# Substitutions in a minibinder against a putative adhesion biosynthesis transcriptional regulator

The target was a putative adhesion biosynthesis transcriptional regulator from Pseudomonadaceae.

Target sequence: MSASLKPGHVAQEQFELLLAGTSIRSVKVINALRDHLVSGVPGKDAWSQNGASKAQFYLNLGVLKEESERSRKLAPFYAAVEVADEQ

Starting binder sequence: SSRRREGLSPEELAALLAQEKEEEERAYQFFFKIPLPPRTPKIMRDIDAAIRAAGGNPSAAEKNDIERDYLKALRVKIADELDKEEDAEEAAAQ

Folding the sequences together gives this model.
Amino acid sequence: MSASLKPGHVAQEQFELLLAGTSIRSVKVINALRDHLVSGVPGKDAWSQNGASKAQFYLNLGVLKEESERSRKLAPFYAAVEVADEQ
Amino acid sequence: SSRRREGLSPEELAALLAQEKEEEERAYQFFFKIPLPPRTPKIMRDIDAAIRAAGGNPSAAEKNDIERDYLKALRVKIADELDKEEDAEEAAAQ
Repeated sequence: MSASLKPGHVAQEQFELLLAGTSIRSVKVINALRDHLVSGVPGKDAWSQNGASKAQFYLNLGVLKEESERSRKLAPFYAAVEVADEQ
Repeated sequence: SSRRREGLSPEELAALLAQEKEEEERAYQFFFKIPLPPRTPKIMRDIDAAIRAAGGNPSAAEKNDIERDYLKALRVKIADELDKEEDAEEAAAQ
């Protein structure tokens, strides 16, 4: 199945919002995830060049993908609030 | 790195990127399928110790957060160990 977060196609502000919804704290892992998702660095290069744990990188990539999916499912409910204000 | 991509035709670059995507998906699936550890008596004692170390009088919600965080951290440690064992097995097979 296609990933919800395409490497290199995540906006910087989007990345920070997604990250804020998680408990990810390792600076090395965060920097690797940012390089991968925002800047498009291949995953292997991202975790290795930042000195991040391979396991932490891929587990936390999954955490970000789950947070993104959760955010996507919530979006219609915020759109419904906008419609109510128009009445 | 960008050096591996120099001199490639558009078709060769696309094939390289597709290969890298497949390798990343396999790595992701390997680690993502590792379940949270079960709540064995030993793990529950360690969770209780973590709750005590947090101090104060944590609410039920705070205790649940500490438990989840502990189990997630333990999963990372297990994943690291499995990855190292896999690397060692691959090296021995060469």

All structures were computer models, and effects on binding were predicted from them rather than measured.

## Design 1: R75L

Binder R75, in helix 3, lay against target L59. Its substitution with leucine appeared to impair predicted binding, so the starting sequence remained the template. The variant could not be placed reliably on the target. Although leucine is hydrophobic, it may have lacked the reach of arginine.

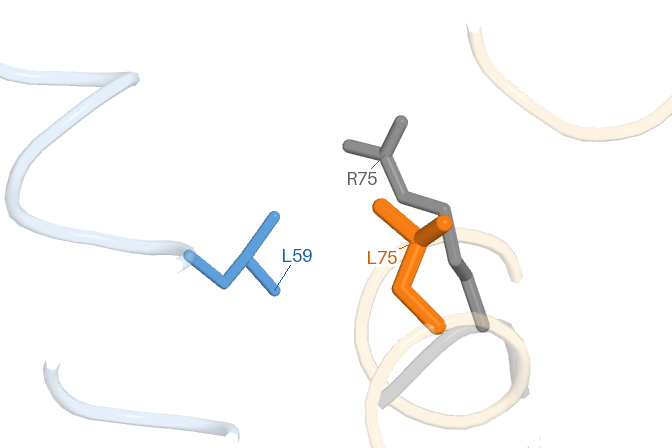
R75L beside target L59, with the old side chain in gray, the new one in orange and the target in blue. Throughout, dashed lines are the polar contacts of just the one model drawn; the discussion ignores those that don't recur across predictions.

## Design 2: D69G

Binder D69, in helix 3, only grazed target S23. In the predictions, D69G behaved much like the template, and it was not retained. Glycine made no consistent target contact, suggesting that the aspartate contributed little in this background.

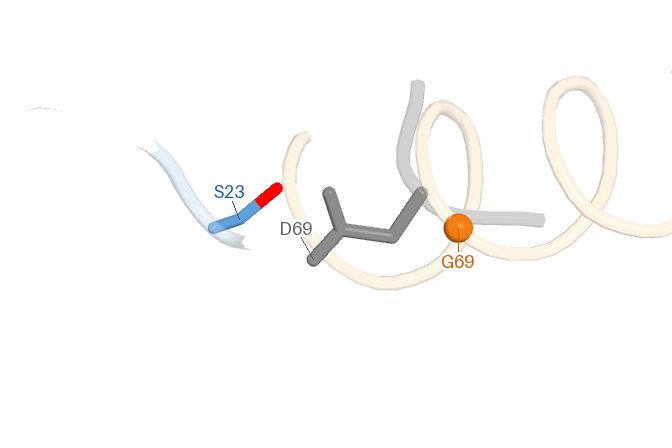
D69G with target S23.

## Design 3: D83A

Binder D83, in helix 3, formed a salt bridge with target K54. Predicted affinity worsened with D83A, and the template was kept. No dependable binding orientation emerged, plausibly because alanine left target K54 without its acidic partner.

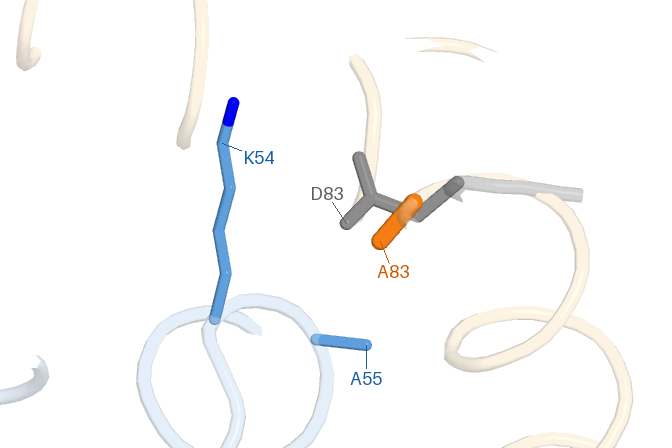
D83A with target K54 and A55.

## Design 4: F31R

Binder F31, in helix 1, nestled against target K54, A55, Y58 and L59. With F31R, computed affinity decreased sharply relative to the template, which was kept. The modelled complex was unreliable. Arginine probably suited this site poorly, bringing a positive charge into a largely nonpolar patch beside a lysine.

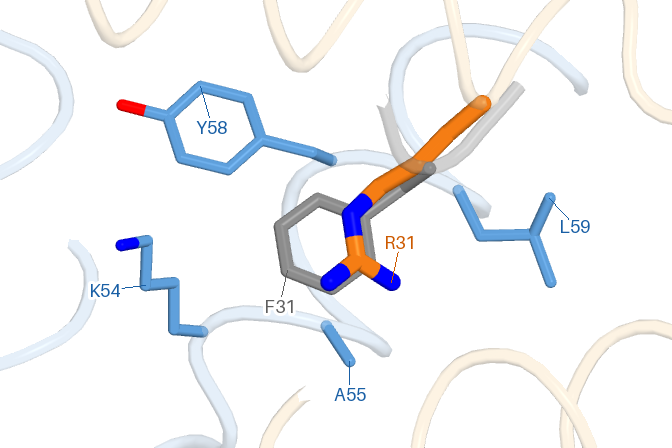
F31R among target K54, A55, Y58 and L59.

## Design 5: E24H, F32R and D83E

In binder helix 1, E24 hydrogen-bonded to the backbone of target G43 and F32 brushed target G62 and E66, while in helix 3, D83 paired with target K54. Under the three substitutions, predicted affinity moved downward, and none was retained. The variant had no well-defined placement. D83E preserved the charge, but the loss could not be assigned to any one change.

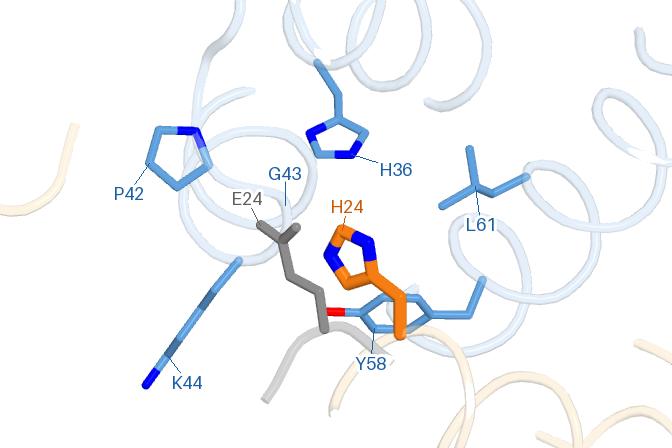
E24H with target H36, P42, G43, K44, Y58 and L61.

## Design 6: D65R

Binder D65, in helix 3, had no persistent contact with the target. The verdict on D65R was improved predicted binding, and this design became the template. The arginine lay near target R25, a pairing of like charges that would ordinarily be unfavorable, so the contacts did not explain the gain.

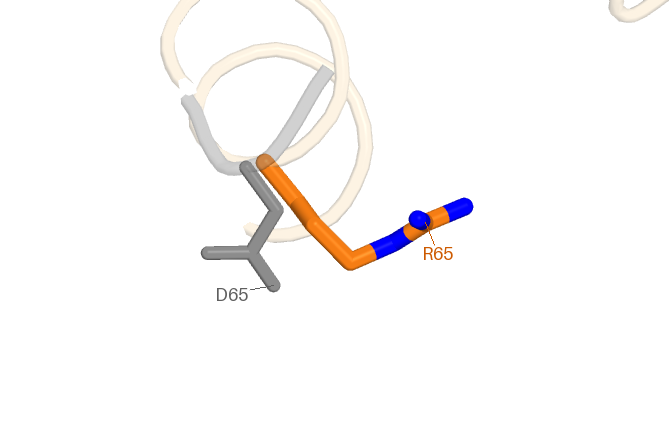
D65R, with the previous binder superimposed on the new pose and no target residue near enough to draw.

## Design 7: D83K

D83K reversed the charge of a binder residue that both rested against target K54 and formed a salt bridge with it. It appeared to impair predicted binding severely and was set aside. No trustworthy complex was obtained. Exchanging an attraction for a possible repulsion, with nothing to compensate, was the likely cause.

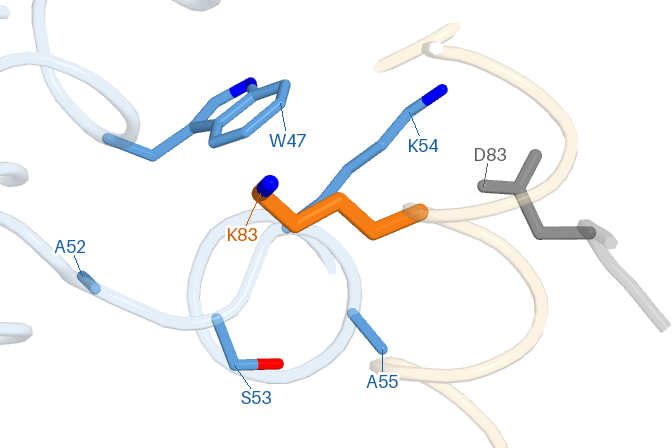
D83K superimposed on the template's pose, with target W47, A52, S53, K54 and A55.

## Design 8: K72H

Binder K72, in helix 3, hydrogen-bonded to target S23. Variant K72H behaved as an improved binder in the predictions and became the template. Histidine leaned on target S23 and hydrogen-bonded to target N60, suggesting that a compact polar ring fitted well here. Binder D69 and D80 gained hydrogen bonds to target S23 and Q56, respectively, while the packing of binder D83 moved from target K54 to A55.

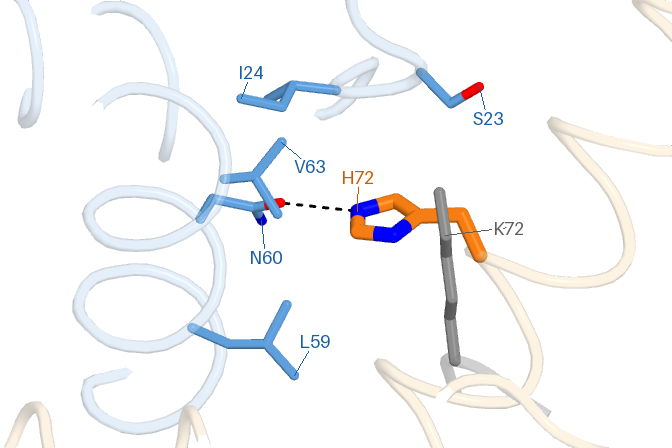
K72H with target S23, I24, L59, N60 and V63.

## Design 9: D80F

Binder D80, in helix 3, hydrogen-bonded to target S53 and Q56 and lay against the latter. Predicted affinity was roughly maintained with D80F, and the template was unchanged. Phenylalanine lost these bonds and only skimmed target A55. Some packing elsewhere also disappeared, but new contacts from binder H72 and A79 to target L59 may have compensated.

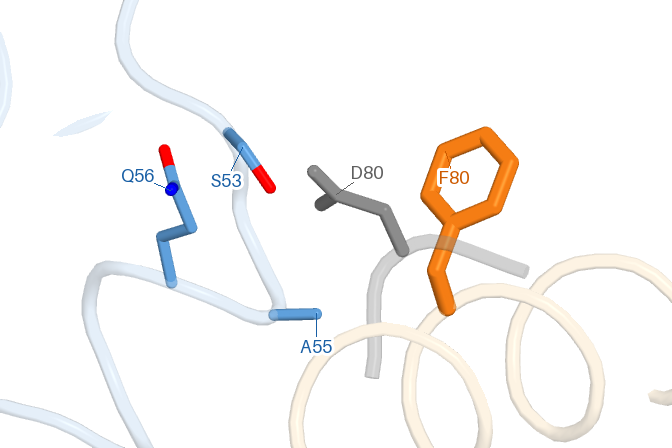
D80F with target S53, A55 and Q56.

## Design 10: F32S

In the template, binder F32 sat against target G62 and E66. With F32S, computed affinity increased greatly, and this design became the template. Serine touched target Y58, L59 and G62 only lightly. Binder Y28 gained packing against target Y58, binder E24 hydrogen-bonded to the backbone of target K44, and binder R4 approached that like-charged lysine. Removing the bulky ring may have let helix 1 seat more favorably.

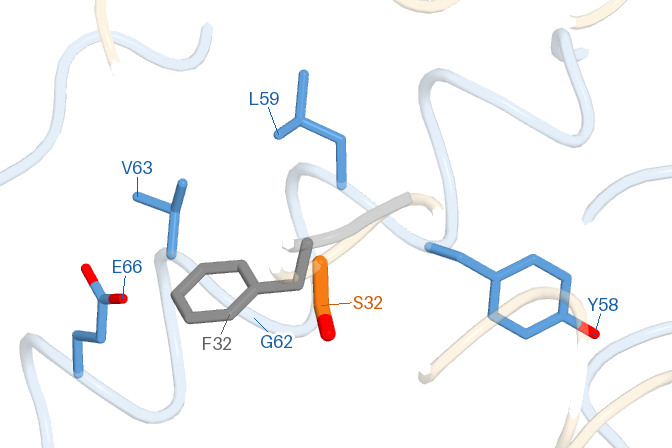
F32S with target Y58, L59, G62, V63 and E66.

## Design 11: E24S

Binder E24 hydrogen-bonded to the backbone of target K44 and lay along target K44 and Y58. Under E24S, predicted affinity fell steeply, and the template was kept. The binder shifted, leaving S24 in faint contact with target K65, and binder Y28 lost its packing against target Y58 and L61. New bonds from binder E23 to the target backbone at G43 and K44 did not make up the loss. Serine was probably too short to hold helix 1 in register.

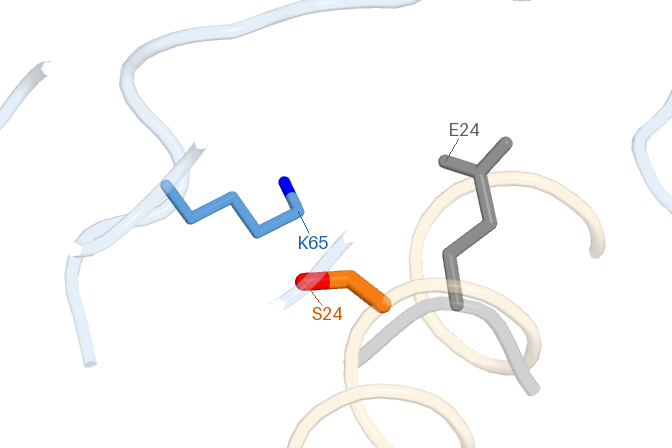
E24S with target K65, the previous binder superimposed on the new pose.

## Design 12: D83K

D83K was made again on the template now carrying H72 and S32, in which binder D83 paired with target K54 and rested on target A55. The verdict was greatly reduced predicted binding, and the template stood. The binder moved, and K83 lay against the like-charged target K54, while binder E24 lost its bond to target K44. Loss of the salt bridge without a replacement again seemed responsible.

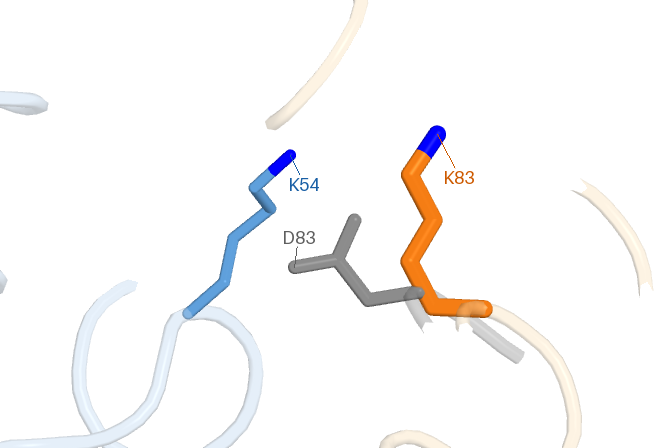
D83K with target K54, the previous binder superimposed on the new pose.

## Design 13: R3K

Binder R3, in the N-terminal loop, made no stable target contact. R3K appeared to have little effect on predicted binding and was not carried forward. Lysine likewise stayed unengaged, as might be expected of a conservative change outside the interface. The bond from binder E24 to the backbone of target K44 was lost without evident cost.

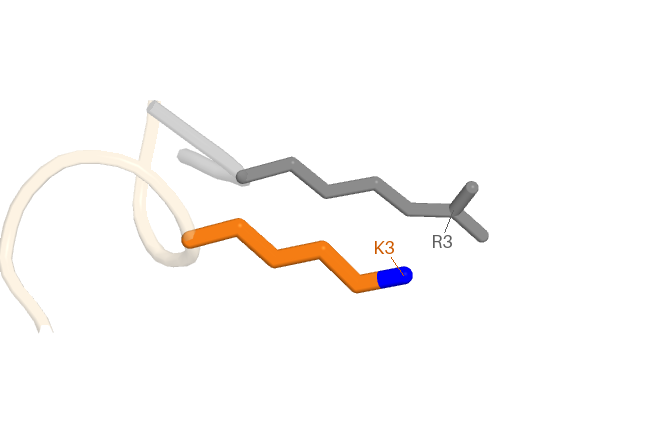
R3K, with the previous binder superimposed on the new pose and no target residue near enough to draw.

## Design 14: R5Y, D83K and E86Y

Binder loop residue R5 grazed target D45. In helix 3, D83 paired with target K54 and rested on target A55, whereas binder E86 had no lasting contact. The triple variant behaved as an improved binder in the predictions and became the template.

Binder Y5 made no consistent contact, Y86 brushed target K54, and binder K83 lay against target K54 and A55. New salt bridges joined binder D87 to target K54 and binder R4 to target D45. D87 may have taken over the role of D83, which would explain why lysine was tolerated here, although no single substitution could be credited with the gain.

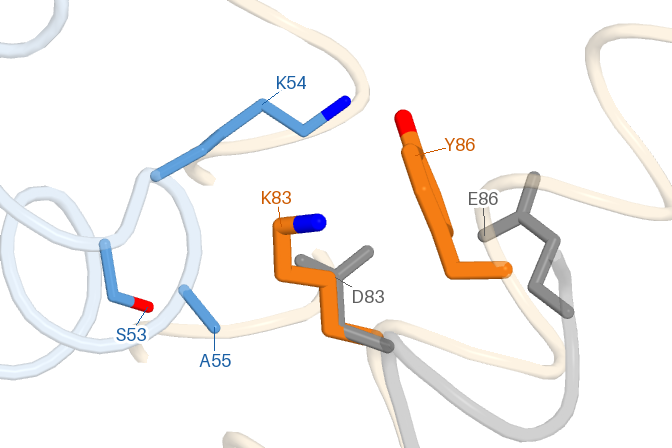
D83K and E86Y with target S53, K54 and A55.

## Design 15: S2K, R4N and R75F

In the binder's N-terminal loop, S2 had no regular partner, and R4 formed a salt bridge with target D45 near target K44. Binder R75 lay against target L59. Predicted affinity worsened markedly with the three substitutions, and none was kept. The binding orientation became uncertain. Losing either arginine could have contributed, but their effects were not separated.

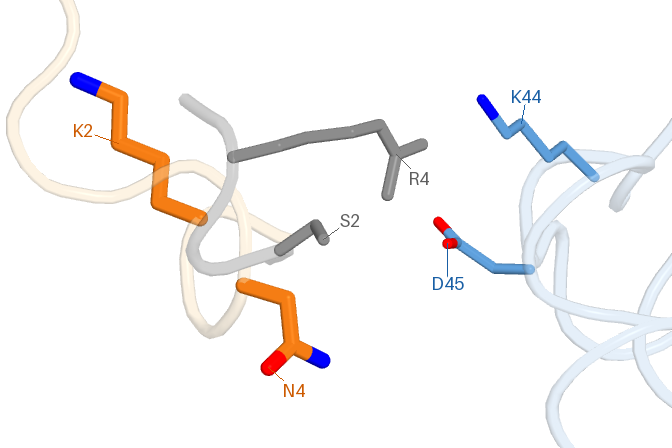
R4N and S2K superimposed on the template's pose, with target K44 and D45.

## Design 16: F31Q

Binder F31 rested against target A55 and Y58. With F31Q, computed affinity decreased sharply relative to the template, which was kept. No reliable placement was found. Because neutral glutamine fared poorly, as arginine had, loss of the hydrophobic ring was a likelier shared cause than charge.

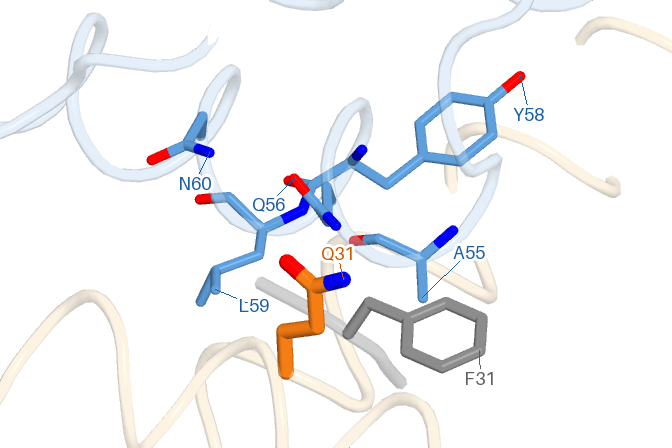
F31Q superimposed on the template's pose, with target A55, Q56, Y58, L59 and N60.

## Final sequence and interface preferences

Design 14 ranked highest, with a confidently modelled interface and far better predicted binding than the start. It carried R5Y, F32S, D65R, K72H, D83K and E86Y.

Final binder sequence: SSRRYEGLSPEELAALLAQEKEEEERAYQFFSKIPLPPRTPKIMRDIDAAIRAAGGNPSAAEKNRIERDYLHALRVKIADELKKEYDAEEAAAQ

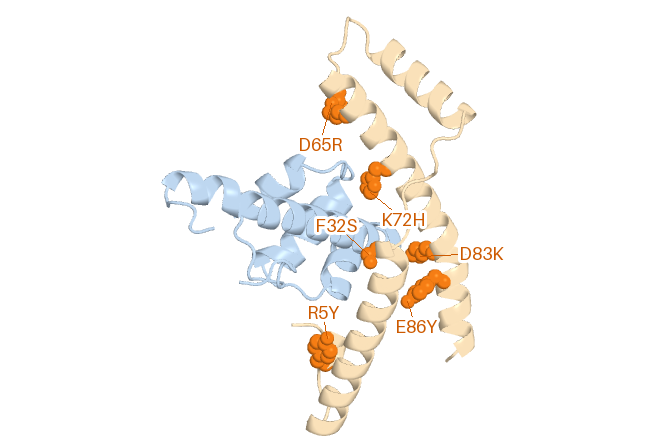
The final complex, with the target in pale blue, the binder in pale orange and side chains that differ from the start as orange spheres.

In binder helix 1, the predictions favored an aromatic F31 against target A55 and Y58, supported by binder A27 and Y28, and a long polar E24 reaching target Y58 and the backbone of G43. A small serine was preferred to phenylalanine at binder position 32.

In helix 3, they favored H72 contacting target S23, L59 and N60, the long R75 against target L59, and an acidic partner for target K54, supplied by binder D83 or D87. Arginine was preferred at binder position 65 for unclear reasons. Binder R4, D69 and D80 added polar contacts, although the latter two had tolerated substitution in earlier templates.

The predictions disfavored polar replacements for binder F31, shorter side chains at positions 24 and 75, and removal of the acid at position 83 unless another one engaged target K54.